The target is a polymerase nucleotidyl transferase domain-containing protein.

Target sequence: MGSQVPLIDTLTIELLNALCQQWKIQEFSVFGSIVQGGFSQESDVDCLVRFSEDAEWDLLDVIQLKQKLSDLFGRPVDLIEQESISNPFILRSIKENHRVLYSSHG

Starting minibinder: DLLARYRRFLERQLRRAIRAIERIADRSEYFTRAELRRLYAEVLEEFMRDIRLYVEANFPDDGSRDLRREFLREARLIRAELRRMARRFLEALR

This is the structural model for those sequences.
């Protein structure tokens, strides 16, 4: 898929990079309608995140991160931690239609 | 070993919820009672959202419907326990 992802310009990527570093995120990607098409002003942003092993975020931290991501994208976000997906068919489906926006080791 | 994976995820989310509730309580002097109720409610709802998403993502088929219902019932019971914990902190303010 070579199509342009809405809401993702250079400034957004720079702000996302800073946020990911602050929050010990090793990989951040988007998937769903924002990548596949059909994304509208009514759509939520589906996000997949992998934190470093030393991140010790409680649920209040998660709520705060979701708000910061929502502010960044101008849209509500659904934040899914990669470690919570153990069904290989679901993980493969997400990976086939996702876009990595940040990686800490690349 | 699907049950073991679910139990580990549930335990992780429970610890994260407890830590959040304790952190809110530790800072309670900076908030009104109404604000504290809202903060606790947000943690409880995030706990339920995380379990629901896990269950939907990891047990998606029609053959898993009874199992999904059982996991969600268990999660709601745990949320009730977390709500009682938050209520006790609110009552300690008096």
């Amino acid at each position: 898929m070579g199509s342009q992802v809405p809401l993702i310009d250079t400034l957004t990527i720079e702000l996302l990079n800073a946020l990911c570093q602050q929050w010990k995120i090793q990989e951040f990607s988007v998937f769903g309608s924002i990548v596949q098409g059909g994304f509208s002003q009514e759509s939520d942003v589906d996000c997949l995140v992998r934190f470093s092993e030393d991140a010790e975020w409680d649920l209040l931290d998660v709520i705060q991160l979701k708000q910061k991501l929502s502010d960044l994208f101008g849209r509500p976000v659904d934040l899914i931690e990669q470690e919570s997906i153990s069904n290989p068919f679901i993980l493969r489906s997400i990976k086939e239609n996702h876009r990595v926006l940040y990686s800490s080791h690349g | 070993d699907l049950l073991a994976r679910y139990r580990r995820f549930l335990e992780r989310q429970l610890r994260r919820a407890i830590r959040a509730i304790e952190r809110i309580a530790d800072r309670s002097e900076y908030f009104t009672r109404a604000e504290l109720r809202r903060l606790y409610a947000e943690v409880l709802e995030e706990f339920m959202r995380d379990i629901r998403l896990y269950v939907e993502a990891n047990f998606p088929d029609d053959g898993s419907r009874d199992l999904r219902r059982e996991f969600l019932r268990e999660a709601r019971l745990i949320r009730a326990e977390l709500r009682r914990m938050a209520r006790r902190f609110l009552e300690a303010l008096r």

All structures and effects on binding described here were predicted by computer, not measured.

The first mutant, R16M/A17Y, scored far below the starting design. On binder helix 1, Arg16 had formed a salt bridge with target Glu81, hydrogen-bonded to the backbone of Trp57 and Leu59, and rested against Asp58 and Leu59. Methionine cannot supply that charge, and tyrosine may have crowded a spot where Ala17 only grazed target Leu59. No reliable complex emerged, so either substitution could have been responsible.

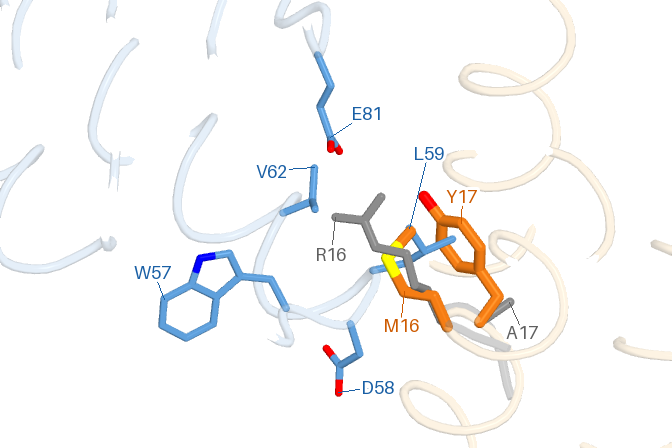
R16M/A17Y laid onto the earlier pose, with old side chains gray, new ones orange, and target Trp57, Asp58, Leu59, Val62 and Glu81 blue. Throughout, dashed lines are the polar contacts of just the one model drawn; only those that persist from model to model count as bonds in the text.

R23V/F47Q also scored far below the start, which remained the current lead. Binder Arg23 had paired with target Asp58 and Asp61 while leaning on Leu60, and valine has neither the reach nor the charge for that job. Glutamine also replaced hydrophobic Phe47 on helix 2, which had brushed target Leu59. The mutant's placement on the target was uncertain.

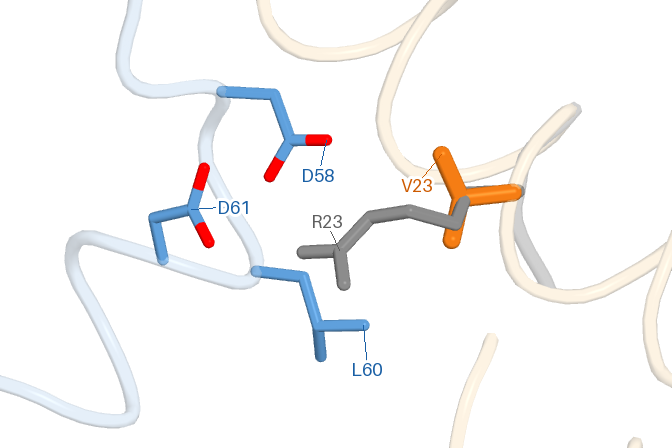
R23V overlaid on the earlier pose, with target Asp58, Leu60 and Asp61.

With Q13R/L39Y, the design scored far below the current lead. Binder Gln13 and Leu39 had only skimmed target Leu59 and Leu60, respectively, and no dependable pose was found, so the contacts did not explain the drop.

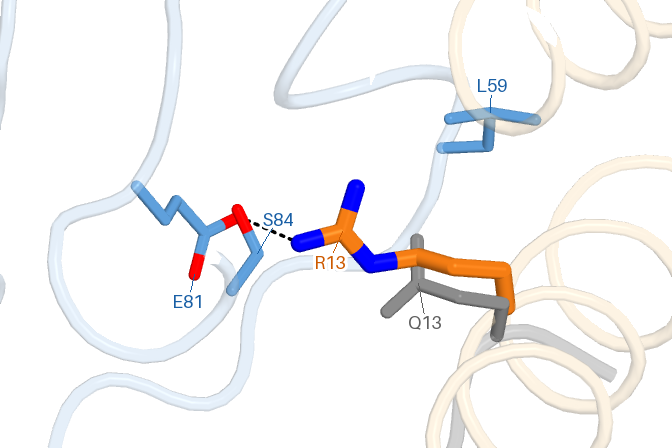
Q13R with target Leu59, Glu81 and Ser84.

F9Y/E42Q scored above the current lead and took its place. Binder Tyr9 lay against target Ser84 as phenylalanine had, while Gln42 settled onto target Ile63, which glutamate had hardly reached. Binder Arg12 also gained packing against target Glu83. A neutral amide may suit a hydrophobic neighbor better than a carboxylate does, though neither substitution was tested alone.

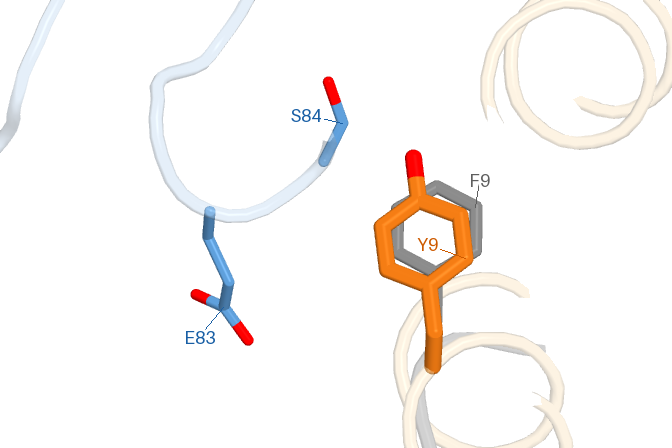
F9Y with target Glu83 and Ser84.

Next came Y9T/R16W/R23K, which scored far below the current lead. It removed the ring beside target Ser84, the charge facing target Glu81, and the guanidinium group bridging target Asp58 and Asp61. Lysine kept a positive charge at binder position 23, but with three substitutions and no trustworthy complex, its adequacy could not be judged.

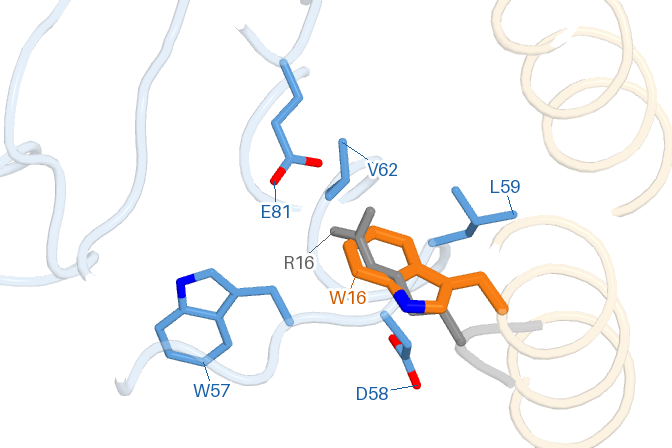
R16W with target Trp57, Asp58, Leu59, Val62 and Glu81.

The A20V/E46Q/D50I mutant likewise scored far below the current lead. Binder Ala20 had nestled against target Asp58, Leu59 and Leu60, where a branched valine may not fit. On helix 2, Glu46 had contacted target Leu59 and Ile63 and paired with Lys66, while binder Asp50 had made only glancing contact. No clear pose was available to separate these effects.

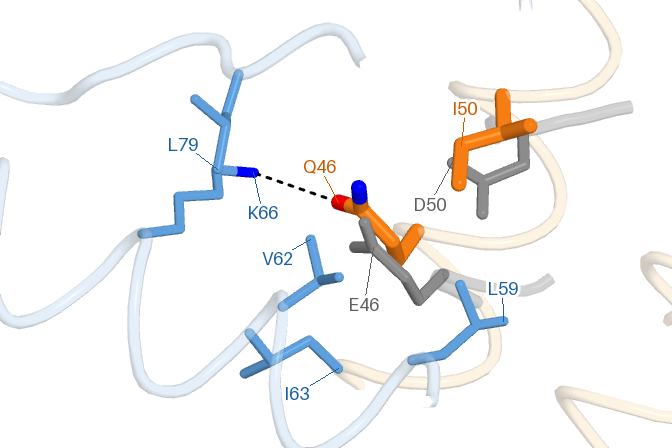
E46Q/D50I with target Leu59, Val62, Ile63, Lys66 and Leu79.

R23F/F47L scored far below the current lead and could not be placed with confidence. Binder position 47 stayed hydrophobic this time, but the salt bridges from Arg23 to target Asp58 and Asp61 were again ruled out. That made losing Arg23 a likely cause, although Phe47 could have mattered to the binder's own fold.

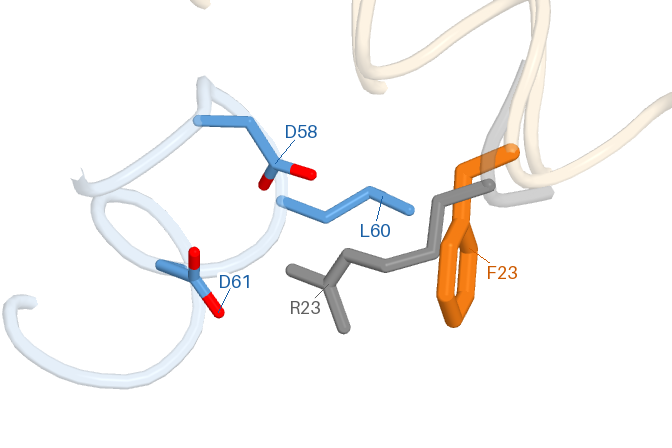
R23F with target Asp58, Leu60 and Asp61.

When A17Q/R19L was tried, it scored far below the current lead. Binder Ala17 had sat against target Leu59, and binder Arg19 at the fringe of target Trp57 and Asp58. The new interface was unresolved, but extra bulk at position 17 and lost positive charge near an aspartate were both plausible costs.

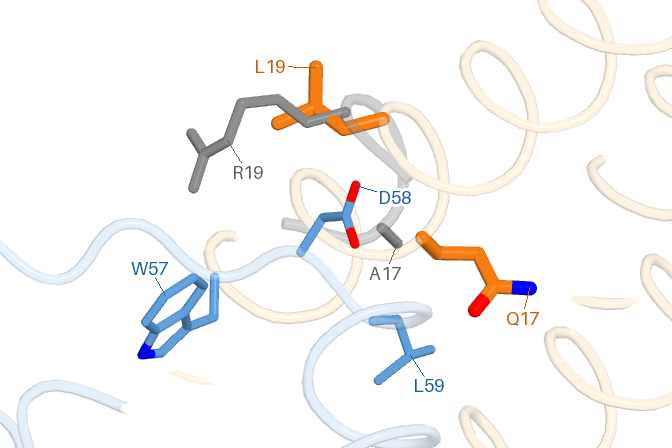
A17Q/R19L with target Trp57, Asp58 and Leu59.

A20G/R49H scored about level with the current lead and was not kept. Binder Gly20 only grazed target Asp58 and Leu60, giving up alanine's closer fit. Binder Arg49 had formed a salt bridge with target Asp78 and a hydrogen bond to the Leu79 backbone, but lay near the like charge of Lys66. His49 simply hydrogen-bonded to target Asp78, so reduced repulsion may have offset the lost contacts.

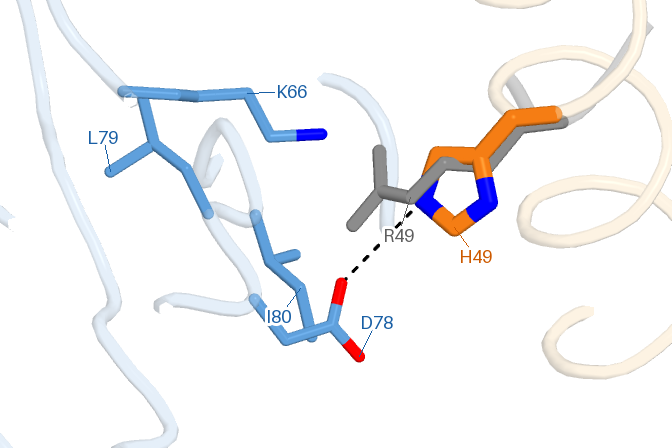
R49H with target Lys66, Asp78, Leu79 and Ile80.

The triple mutant R12H/R16K/L39I scored far below the current lead. Binder His12 lost arginine's salt bridges to target Glu81 and Glu83. Binder Lys16 still paired with Glu81 but dropped the hydrogen bond to the target's Trp57 backbone, suggesting that charge alone might not replace arginine there. Position 39 stayed marginal, while binder Ile24 and Gln42 lost their packing against target Leu60 and Ile63. New contacts with target Ile85 and Ser86 evidently did not compensate.

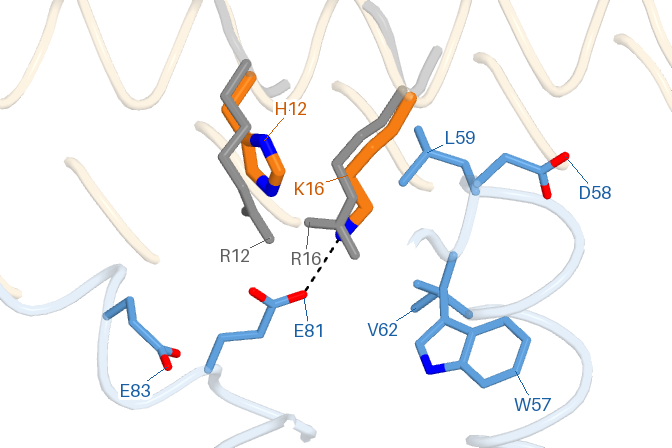
R16K/R12H with target Trp57, Asp58, Leu59, Glu81 and Glu83.

E46R/L77E scored above the current lead, and both substitutions were carried forward. Binder Arg46 gave up glutamate's salt bridge to target Lys66, but kept contact with Leu59 and Ile63, added Val62, and hydrogen-bonded to the Leu79 backbone. Its long aliphatic stem probably suited this hydrophobic patch. Glu77, on binder helix 3, made no lasting target contact. The gain came even though binder Arg12 lost its salt bridge to target Glu81 and binder Asp50 now lay near that same acid.

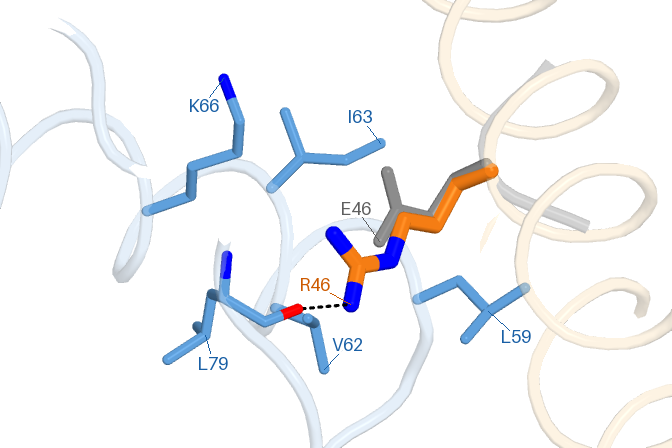
E46R with target Leu59, Val62, Ile63, Lys66 and Leu79.

Adding R12N/I18A/A20G gave a mutant that scored above the current lead and replaced it. Binder Asn12 lost the salt bridge to target Glu83, position 18 stayed out of contact, and Gly20 merely brushed target Asp58 and Leu60. Binder Arg23, however, gained packing against target Asp58. Glycine may have let helix 1 sit closer, but it had brought no gain alongside R49H, so the contacts explained this result only partly.

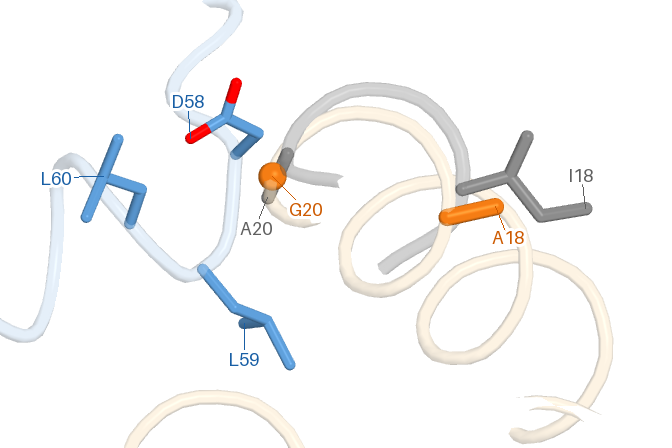
A20G/I18A with target Asp58, Leu59 and Leu60.

R46L/R94Q scored about the same as the current lead, which stayed in place. Binder Leu46 retained contact with target Leu59 and Val62 but not with Ile63 or the Leu79 backbone, suggesting that hydrophobic contact mattered more here than positive charge. Binder Asn58 lost its hydrogen bonds to the backbone of target Ser84, Ser86 and Asn87. The binder's terminal residue 94 had no stable target contact in either form.

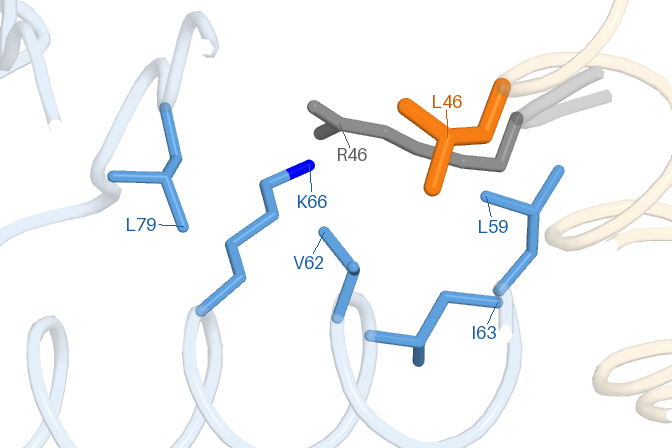
R46L with target Leu59, Val62, Ile63, Lys66 and Leu79.

With A17D/R19G, the binder scored far below the current lead and had no convincing pose. Aspartate put a negative charge near target Leu59 and the acidic Asp58, while glycine removed binder Arg19's contact with Asp58. Repulsion was one possible cause, and a helix loosened by consecutive glycines at positions 19 and 20 was another.

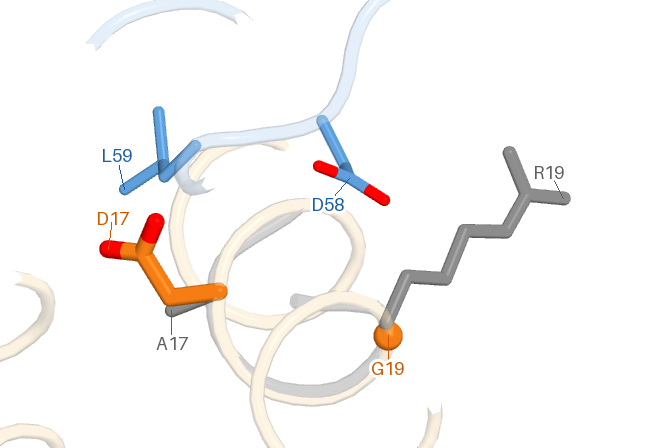
A17D/R19G overlaid on the earlier pose, with target Asp58 and Leu59.

F31Y/R46L scored roughly even with the current lead and was not adopted. Binder loop position 31 stayed off the interface, and Leu46 again lay against target Leu59 and Val62. Binder Asn58 lost hydrogen bonds to target Ser84 and Ser86, while binder Tyr54 gained a backbone hydrogen bond with Ser84. The repeat supported leucine as a workable alternative at position 46.

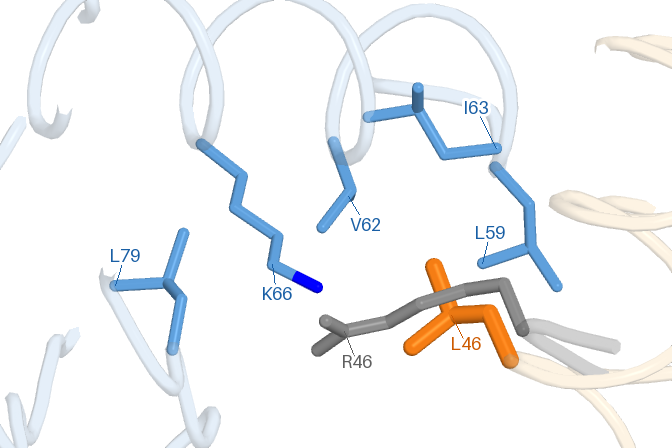
R46L beside target Leu59, Val62, Ile63, Lys66 and Leu79.

The Y9T/Y54K mutant scored below the current lead. Both binder tyrosines had rested against target Ser84, with Tyr9 also hydrogen-bonding to it. Thr9 made no lasting contact, whereas Lys54 still met Ser84 and added a hydrogen bond to the target's Glu83 backbone. Binder Leu53 also slipped off target Ile80. Threonine was probably too short, although losing either ring could have contributed.

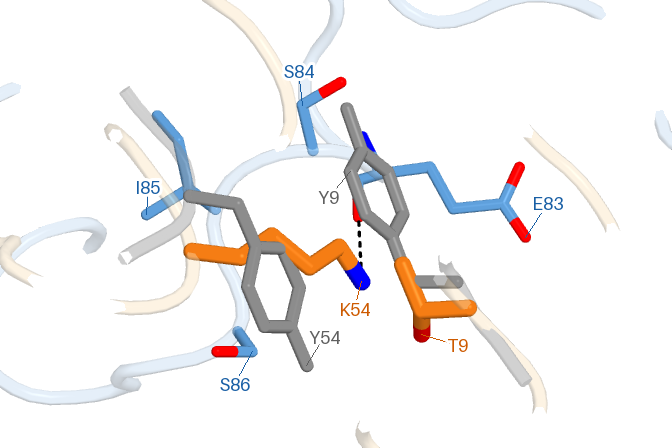
Y54K/Y9T with target Glu83, Ser84, Ile85 and Ser86.

A17L/G20N scored far below the current lead. Both substitutions enlarged small binder residues that had lightly touched the target stretch from Asp58 to Leu60. No reliable complex was obtained, but crowding would fit the other mutants that went beyond alanine's size at either position.

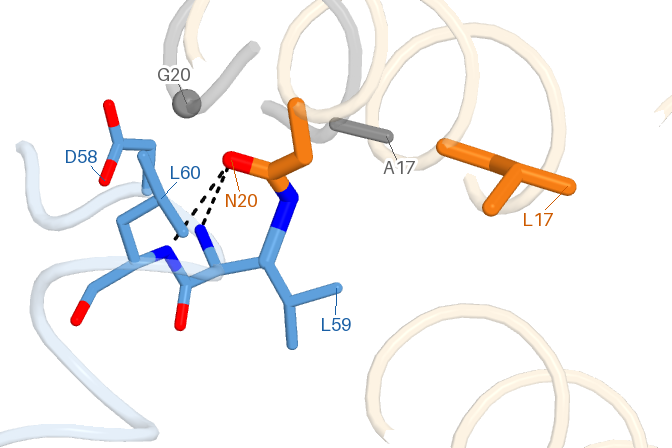
G20N/A17L with target Asp58, Leu59 and Leu60.

Y9F/R16M, too, scored far below the current lead, with no well-defined pose. Phenylalanine lacked the hydroxyl for hydrogen bonding to target Ser84, and methionine could not pair with target Glu81. Since the starting binder had formed an interface with Phe9, losing Arg16 was the likelier cause.

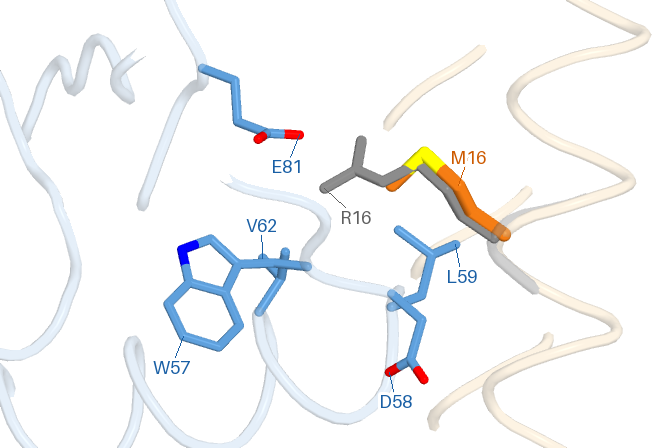
R16M overlaid on the earlier pose, with target Trp57, Asp58, Leu59, Val62 and Glu81.

The best design overall carried F9Y/R12N/I18A/A20G/E42Q/E46R/L77E. It scored far above the start, and its interface was predicted with confidence.

Final sequence: DLLARYRRYLENQLRRAARGIERIADRSEYFTRAELRRLYAQVLERFMRDIRLYVEANFPDDGSRDLRREFLREAREIRAELRRMARRFLEALR

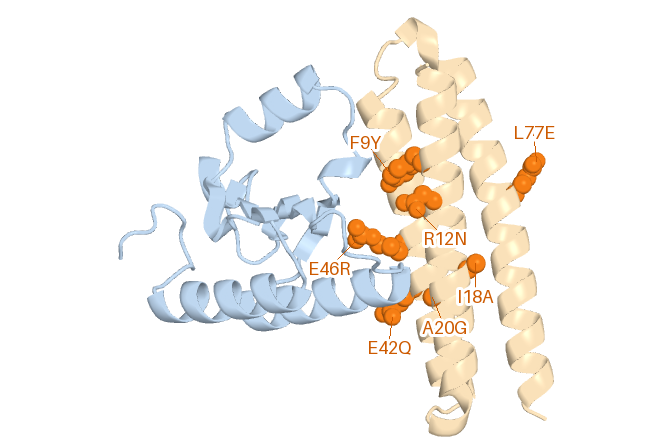
The whole final complex, with the target pale blue, the binder pale orange, and side chains that differ from the start as orange spheres.

Against this target, the predictions favored two arginines on binder helix 1: Arg16 for target Glu81 and the Trp57 backbone, and Arg23 for target Asp58 and Asp61. Between them they favored small residues, alanine at 17 and glycine or alanine at 20, with binder Arg19 and Ile24 resting against target Asp58 and Leu60, respectively.

On helix 2, they favored side chains able to cover the target's hydrophobic Leu59, Leu60, Val62 and Ile63, namely binder Gln42, Val43, and arginine or leucine at 46. Binder Arg49 paired with target Asp78, though histidine appeared tolerable, and binder Leu53 covered target Ile80. Binder Tyr9 and Tyr54 both met target Ser84, with binder Asn58 hydrogen-bonding to the adjoining target loop.

The predictions argued against replacing binder Arg16, Arg19 or Arg23, going larger than alanine at 17 or 20, and stripping the aromatic rings from 9 and 54. Every mutant combined substitutions, so these preferences remained inferences from recurring patterns.